# Mutating an antibody Fv against a Cohnella cupredoxin domain protein

The starting design is an antibody Fv modelled against a cupredoxin domain-containing protein from Cohnella.

Target: MAARKWGLTAAVWTMAAALLLAGCGGGEDRKANAPADDSAPSASSAAASDVKAVTIKASNFKFDQPEIRAAKGQTIELTLENEQGNHTLKIDGYEQTVKAGKTISFTADQAGEFEFYCDLMCGTGHADMVGKLIVE

Starting design: VH: QVQLQQSGAELARPGASVKLSCKASGYTFKHQGINWVKQRTGQGLEWIGEIDVHRGITYYNEKFKGKATLTADKSSSTAYMQLSSLTSEDSAVYFCTRLRVIDKDKNIIIWYWGQGTLVTVSA VL: QAVVTQESALTTSPGETVTLTCRSSTGAVTDNNNPNWVQEKPDHLFTGLIGGTSNREPGVPARFSGSLIGDKAALTITGAQTEDEAIYFCALFLNQQYVFGGGTKLTVL

Computed backbone of the complex, before any changes:
Amino acid sequence: MAARKWGLTAAVWTMAAALLLAGCGGGEDRKANAPADDSAPSASSAAASDVKAVTIKASNFKFDQPEIRAAKGQTIELTLENEQGNHTLKIDGYEQTVKAGKTISFTADQAGEFEFYCDLMCGTGHADMVGKLIVE
Amino acid sequence: QVQLQQSGAELARPGASVKLSCKASGYTFKHQGINWVKQRTGQGLEWIGEIDVHRGITYYNEKFKGKATLTADKSSSTAYMQLSSLTSEDSAVYFCTRLRVIDKDKNIIIWYWGQGTLVTVSA
Amino acid sequence: QAVVTQESALTTSPGETVTLTCRSSTGAVTDNNNPNWVQEKPDHLFTGLIGGTSNREPGVPARFSGSLIGDKAALTITGAQTEDEAIYFCALFLNQQYVFGGGTKLTVL
């Protein structure tokens, strides 16, 4: 019998809380006299900004990230990589389609849940390739 | 347990049309791809096409465009295939199939097959 | 028009290892072609065996395995049993369509 307790949801929530604190502190504790610092680049460049970069890997017959979360008004830069097979990713409601090896950019200006799915016949598991975009 | 129940045998004249059905029973999924496969006696298998029952999107083998039309009624979990302008070349057993991904992390799938529907076209 | 080629017939004996192959006219078979194997027994009884090159379906005996060997997809039966006598089809995803091979009739004597 596999181990029961999956504390993964709690861990994810803890990481989100830490990011919120970093965002809140951006206004006052920085010395005004170091505006153009060469400090460590934002290696985690997907941090809370107007732009969220997401790379999704597709294989037969799944997306490696079944869920994308964004804030309303956030710009999403979405890249699709094929690990196996040939796939596209289409997002209902936003009319966005991503081909393998390509990046699109769009603004998440509607709150809600929006399905995304493979919009290219890729095999018999094709109809099961789905995920969702959550804008809040 | 998913089962695919196909309609009964069809006897038709050349030039007519027949409509075959495939009802999925058991667990109902949001996303359901039903594939159709042709088997002529003494010959191999031919993939005809797929319908995504939820979205109504269809994909066809180029050879069967104009011959087969795939439709679905998602409220009854039933897929249909209409074969038009029948000829003796259309006499075959036709299967509906469904590939279900059981575990996406381990890439575990099951390919379910219906029992087949015999179509006989005779003058 | 893509063609998928299989041995038309193979004969083996109980306990022996036999390998069925599946070749594409369009080039080498890779994981991107999503090789699938299905078994047909009398009265049109089809059972899926292998998907995605090597992924055995639940309930399929462990003696069945799938792989890529050279430019071909392969189904290997390690320790064949008399009940494995059947027709085996491979299917490859080629040019956005599934293409079935002609099937291999496996006889177990």
């Amino acid at each position: 019998m596999a181990a029961r307790k999956w504390g993964l949801t709690a861990a994810v929530w803890t990481m989100a809380a830490a990011l919120l604190l970093a965002g809140c502190g951006g206004g006052e504790d920085r010395k005004a006299n170091a505006p153009a610092d060469d400090s460590a680049p934002s290696a985690s460049s997907a941090a809370a900004s107007d732009v969220k970069a997401v790379t999704i890997k597709a294989s037969n017959f799944k997306f490696d990230q079944p869920e994308i979360r964004a804030a309303k008004g956030q710009t999403i830069e979405l890249t699709l990589e094929n690990e196996q097979g040939n796939h596209t990713l289409k997002i209902d409601g936003y009319e966005q389609t991503v081909k393998a090896g390509k990046t699109i950019s769009f603004t998440a200006d509607q709150a809600g849940e929006f399905e995304f799915y493979c919009d290219l016949m890729c095999g018999t598991g094709h109809a099961d390739m789905v995920g969702k975009l959550i804008v809040e | 347990q998913v089962q695919l129940q196909q309609s009964g045998a069809e006897l038709a004249r050349p030039g007519a049309s027949v409509k075959l059905s495939c009802k999925a029973s058991g667990y109902t999924f949001k996303h359901q791809g039903i594939n159709w496969v042709k088997q002529r006696t003494g010959q191999g298998l031919e993939w005809i096409g797929e319908i995504d029952v939820h979205r109504g999107i269809t994909y066809y083998n180029e050879k069967f465009k104009g011959k087969a039309t795939l439709t679905a009624d998602k409220s009854s979990s039933t897929a249909y295939m209409q074969l038009s302008s029948l000829t003796s070349e259309d006499s075959a057993v036709y299967f509906c199939t469904r590939l279900r991904v059981i575990d996406k992390d381990k890439n575990i799938i099951i390919w379910y097959w219906g029992q087949g529907t015999l179509v006989t076209v005779s003058a | 028009q893509a063609v998928v080629t299989q041995e038309s017939a193979l004969t083996t004996s109980p306990g022996e290892t036999v390998t069925l192959t599946c070749r594409s006219s369009t080039g080498a078979v890779t994981d991107n072609n999503n090789p699938n194997w299905v078994q047909e027994k009398p009265d049109h009884l089809f059972t899926g065996l292998i998907g995605g090159t090597s992924n055995r379906e639940p309930g399929v005996p462990a003696r069945f395995s799938g792989s890529l060997i050279g430019d071909k997809a392969a189904l290997t039966i390690t320790g064949a049993q008399t009940e494995d006598e059947a027709i085996y089809f491979c299917a490859l995803f080629l040019n956005q369509q599934y293409v079935f091979g002609g099937g291999t009739k496996l006889t177990v004597l």

Numbering runs sequentially along each chain. All structures are computed, and every binding verdict is a prediction from the modelled interface, not a measurement.

The Fv sits over the target loop containing M121, C122, G123 and T124. Light-chain F93 and Y98 and heavy-chain E50, Y59 and L99 surround it. Heavy-chain H31 and R55 reach the target strand carrying E115, while heavy-chain V101 and K104 meet target D128. The light chain also touches target F61, Q84 and G85.

Each round is compared with the reference, the best design so far.

## Round 1: heavy-chain H31->Y and G33->V

This variant's predicted binding parallels that of the reference. In CDR-H1, Y31 repeats the histidine's hydrogen bond to target E115 and its contact with V130. V33 rests against target A127, which glycine only grazes, but the pair brings no net gain and is dropped.

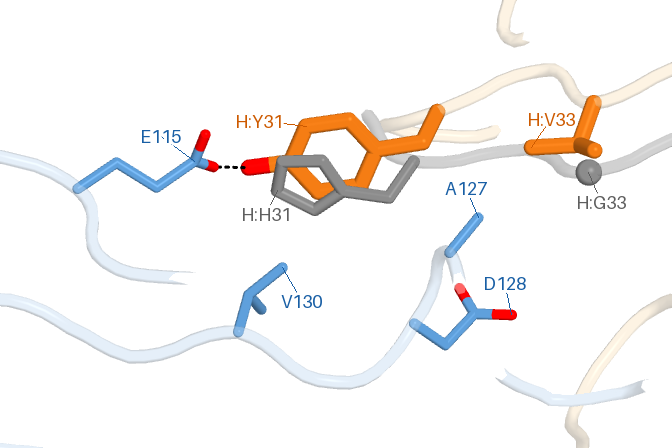
Heavy-chain H31->Y and G33->V near target E115, A127 and V130, with old side chains gray, new ones orange and target residues blue. Only one of the repeated predictions is pictured each time, with dashes for its possible hydrogen bonds; the text counts only contacts that most of the models share.

## Round 2: heavy-chain G33->P and light-chain N32->D

Placed in the reference, these mutations leave predicted binding where it was. P33 also reaches target A127. In CDR-L1, D32 keeps the hydrogen bond to the target's G85 backbone, while its packing moves to Q84. Neither mutation is kept.

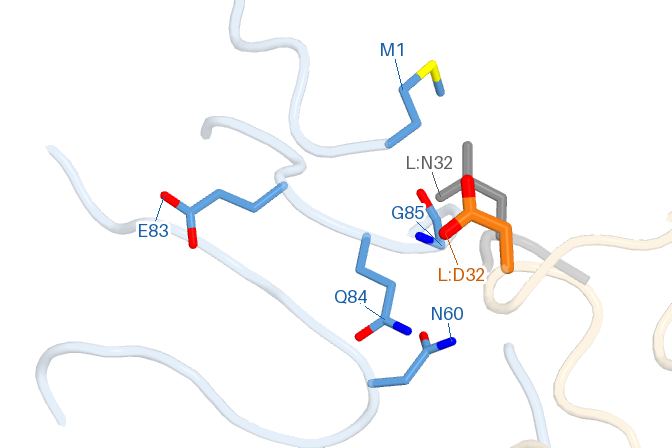
Light-chain N32->D near target N60, Q84 and G85.

## Round 3: heavy-chain R55->Q

If R55->Q goes ahead, the reference is expected to be matched as a binder. This CDR-H2 position loses its salt bridge to target E115 but still lies against Y117. The charge pair seems dispensable, perhaps because water competes for it. R55 stays.

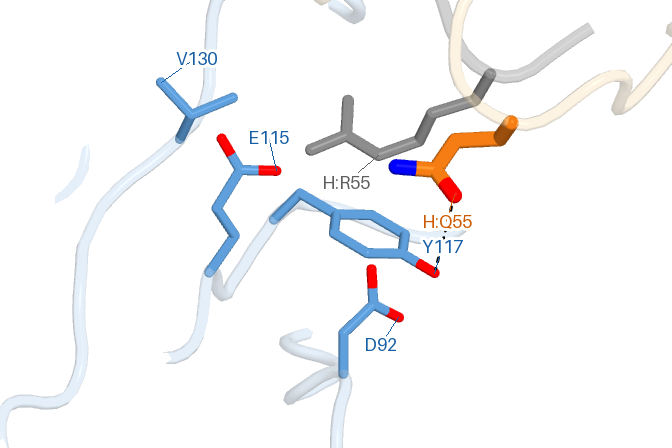
Heavy-chain R55->Q near target D92, E115 and Y117.

## Round 4: light-chain N34->R and Y98->M

The predicted affinity conferred by this pair trails that of the reference. Originally, N34 touches target F61, while Y98 in CDR-L3 covers target G123 and T124 and hydrogen-bonds to the T124 backbone. The mutant cannot be placed reliably, so its contacts offer no explanation. Both mutations are discarded.

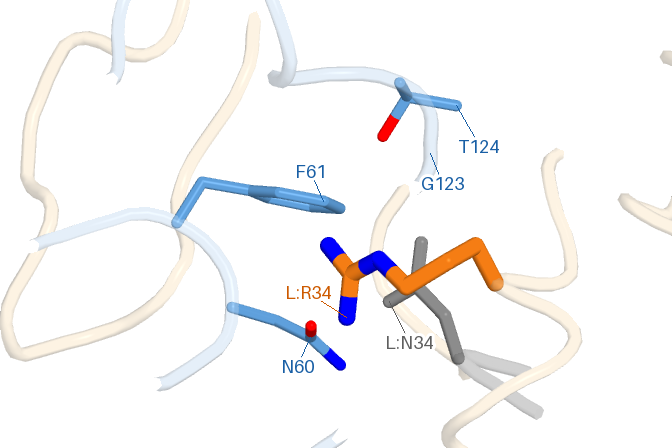
Light-chain N34->R near target N60, F61 and T124.

## Round 5: light-chain N34->A

Calculations indicate that N34->A is neutral toward complex formation. Alanine gives up the contact with target F61 and finds no lasting replacement, suggesting that this contact contributes little. The reference stands.

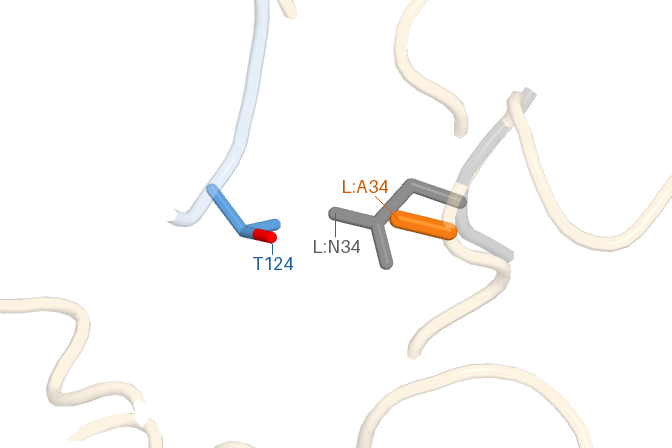
Light-chain N34->A near target T124, with the old binder laid onto the new pose.

## Round 6: heavy-chain G33->L and N35->R

In this double mutant, predicted binding is preserved. L33 only brushes target M121, G123, H126 and A127, and R35, like the asparagine, skims T124. Heavy-chain E50 loses contact with target M121. The added bulk yields no firm packing and is not retained.

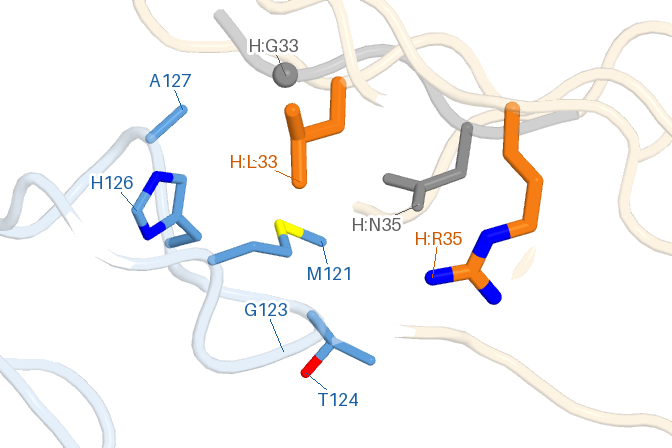
Heavy-chain G33->L and N35->R near target M121, T124, H126 and A127.

## Round 7: heavy-chain K104->D

The K104->D variant's computed binding is level with the reference. In CDR-H3, lysine lies against target K62 and hydrogen-bonds with both K62 and the D128 backbone. Aspartate holds no persistent contact, so those interactions appear expendable here. K104 remains.

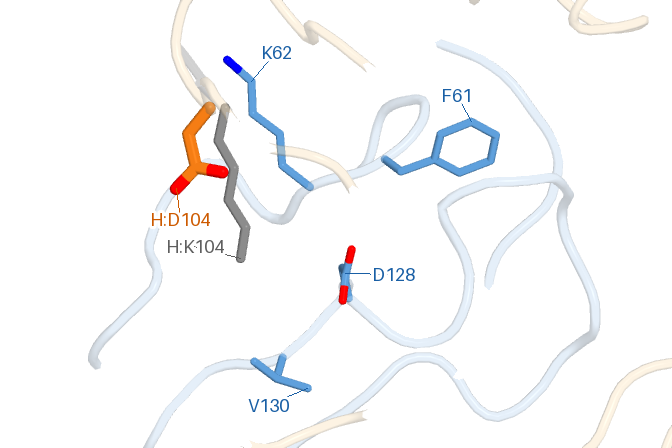
Heavy-chain K104->D near target F61, K62 and D128.

## Round 8: heavy-chain L99->Y

L99->Y, placed in the reference, shifts predicted binding favorably. Both side chains pack from CDR-H3 against target T124, so the contacts alone do not explain the gain. A broad aromatic ring plausibly covers the threonine better than branched leucine does. This variant becomes the reference.

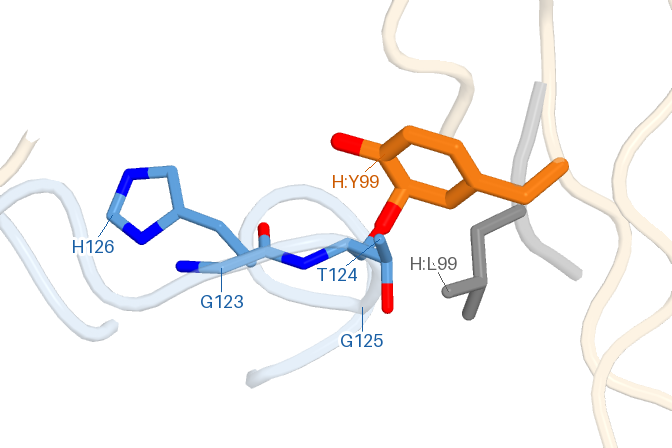
Heavy-chain L99->Y near target G123, T124, G125 and H126.

## Round 9: light-chain F93->Q

If F93->Q is adopted, the reference is expected to remain the better binder. In CDR-L3, phenylalanine spans target M121, C122 and G123. Glutamine hydrogen-bonds to the M121 backbone but packs only against C122. The pose moves, and light-chain Y98 loses its contact with target G123 and its bond to T124. The new hydrogen bond probably cannot repay the cost of burying a polar group, and F93 stays.

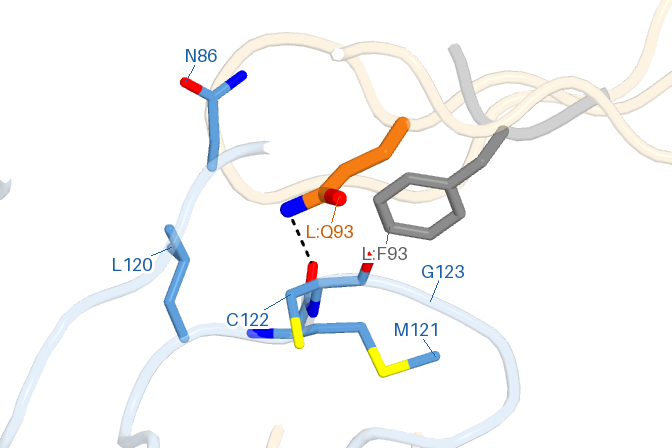
Light-chain F93->Q near target M121, C122 and G123.

## Round 10: heavy-chain R55->L and light-chain F93->S

The modelled affinity of this pair falls far below that of the reference. L55 loses the salt bridge and scarcely reaches target E115 or Y117. S93 trades the ring's packing for a hydrogen bond to the target's C122 backbone. Heavy-chain contacts with target D128 also recede. A polar residue at 93 is again suspect, but the effects cannot be separated, and both mutations are dropped.

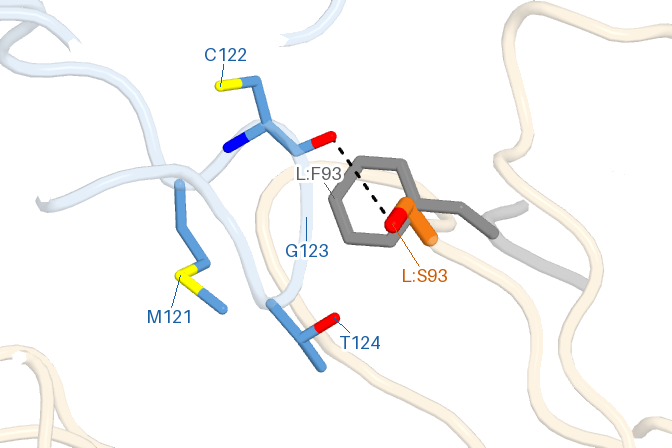
Light-chain F93->S near target M121, C122, G123 and T124.

## Round 11: heavy-chain H54->Y

Calculations suggest that H54->Y makes little difference to complex formation. Either ring merely grazes target E115, so this CDR-H2 position seems peripheral. The reference is unchanged.

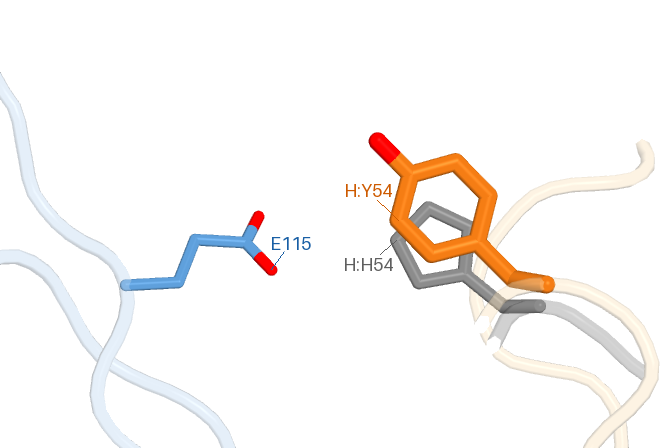
Heavy-chain H54->Y near target E115.

## Round 12: light-chain F93->V

In the F93->V mutant, predicted binding holds steady. Valine keeps only the contact with target C122, while heavy-chain W47 picks up M121. W47 does so in the Q93 and S93 variants too, so the likelier distinction is that valine is nonpolar. With no gain, F93 is retained.

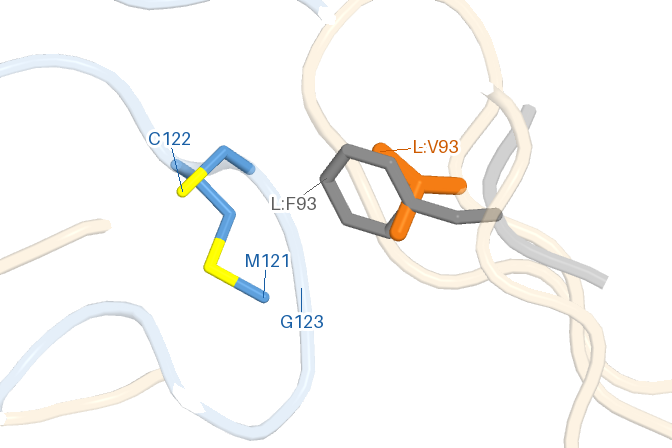
Light-chain F93->V near target M121, C122 and G123.

## Round 13: heavy-chain Y59->F and I109->P

This variant is predicted to underperform the reference by a wide margin. In CDR-H2, F59 still packs against target M121 and H126 but lacks the hydroxyl that bonds to H126. P109 loses the contact that isoleucine makes with target F61 in the current reference. The pose shifts, and heavy-chain V101 and K104 release target D128. The missing hydroxyl, a proline-distorted CDR-H3 or both could be responsible. Neither mutation is kept.

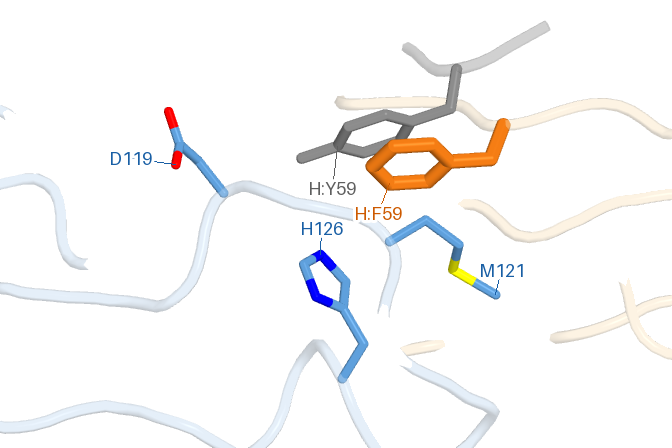
Heavy-chain Y59->F near target D119, M121 and H126.

## Round 14: heavy-chain V101->Y and I109->M

Introduced together, these mutations leave computed binding about where it was. Y101 keeps valine's contact with target D128, adds packing against F61 and bonds to its backbone, while M109 withdraws from F61. The pose shifts, and heavy-chain D105 loses a salt bridge to target K62. Gains and losses may cancel, and the reference stands.

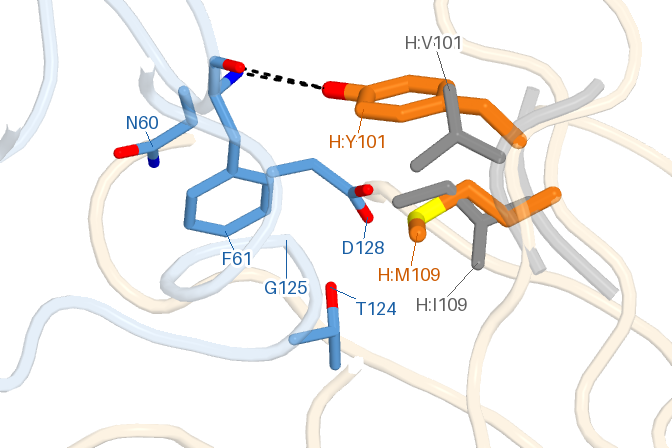
Heavy-chain V101->Y and I109->M near target F61, G125 and D128.

## Round 15: heavy-chain K104->F and light-chain N32->K

If this pair goes ahead, the reference is predicted to be the stronger binder. F104 lies against target F61, K62 and D128 but cannot make lysine's hydrogen bond to the D128 backbone. K32 still touches target G85 but loses its hydrogen bond there. Since K104->D is tolerated, losing the lysine alone is an unlikely explanation. The new ring or the change at 32 may matter more, and both are discarded.

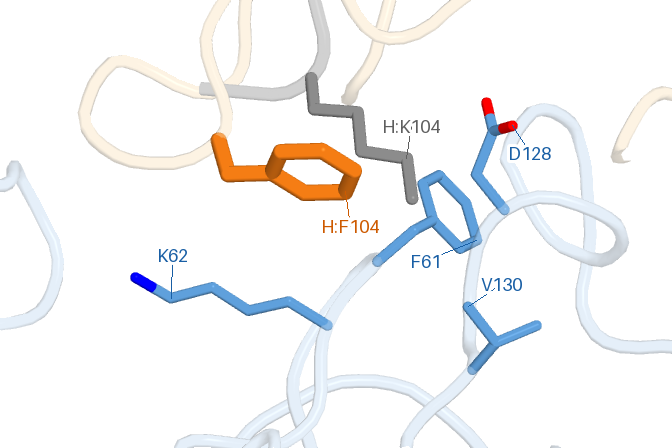
Heavy-chain K104->F near target F61, K62 and D128.

## Round 16: heavy-chain Y99->F and light-chain Y98->F

The predicted affinity conferred by this pair exceeds that of the reference. F99 stays against target T124. F98 gives up the hydrogen bond to the T124 backbone, keeps packing against G123 and T124, and also reaches M121. Removing the hydroxyls may make these rings cheaper to bury, though neither mutation can be credited alone. Both are carried forward.

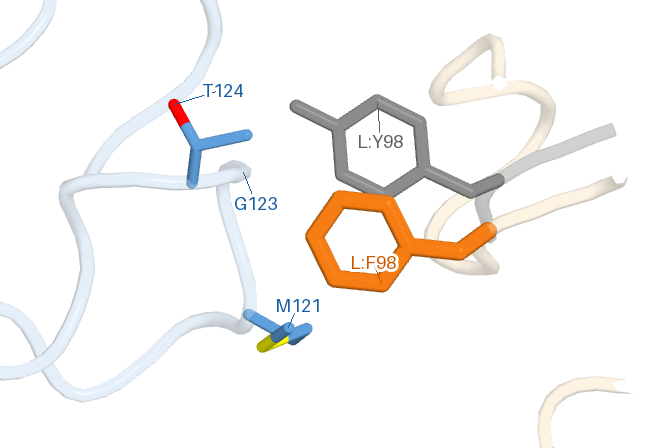
Light-chain Y98->F near target M121, G123 and T124.

## The resulting design

The best design comes from round 16 and differs from the start by heavy-chain L99->F and light-chain Y98->F. Its predicted binding is far better, although confidence in the modelled interface is only moderate.

Final design: VH: QVQLQQSGAELARPGASVKLSCKASGYTFKHQGINWVKQRTGQGLEWIGEIDVHRGITYYNEKFKGKATLTADKSSSTAYMQLSSLTSEDSAVYFCTRFRVIDKDKNIIIWYWGQGTLVTVSA VL: QAVVTQESALTTSPGETVTLTCRSSTGAVTDNNNPNWVQEKPDHLFTGLIGGTSNREPGVPARFSGSLIGDKAALTITGAQTEDEAIYFCALFLNQQFVFGGGTKLTVL

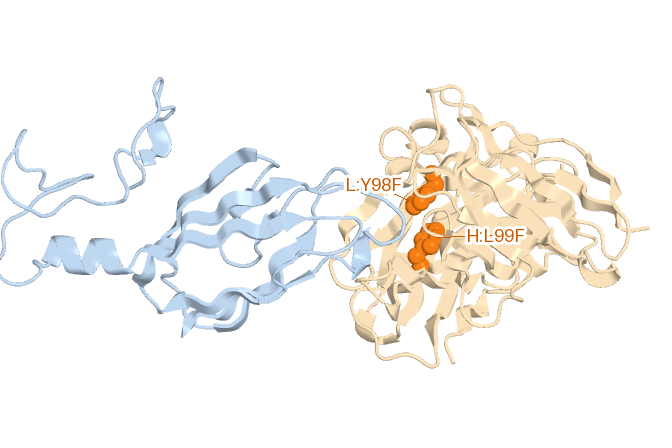
The final complex, with the target pale blue, the binder pale orange and side chains that differ from the start as orange spheres.

## What this target wants from a binder

The predictions favor nonpolar cover over the target loop from M121 to T124. Heavy-chain 99 does best with an aromatic ring against T124, and the best combination pairs phenylalanine there with phenylalanine at light-chain 98. Light-chain 93 accepts phenylalanine or valine, while variants with polar replacements fare worse despite new backbone hydrogen bonds.

Around this core, the cautious choice is to keep heavy-chain Y59 against target M121 and H126 and to avoid proline at heavy-chain 109, although those changes are only tested together. The predictions likewise disfavor light-chain R34 with M98, and heavy-chain F104 with light-chain K32.

The edges look more forgiving. Individual contacts from heavy-chain R55, heavy-chain K104 or light-chain N34 can be lost at little predicted cost, and variants with larger residues at heavy-chain 31, 33 or 54 bring no clear gain. The predictions chiefly reward the side chains that meet the central target loop.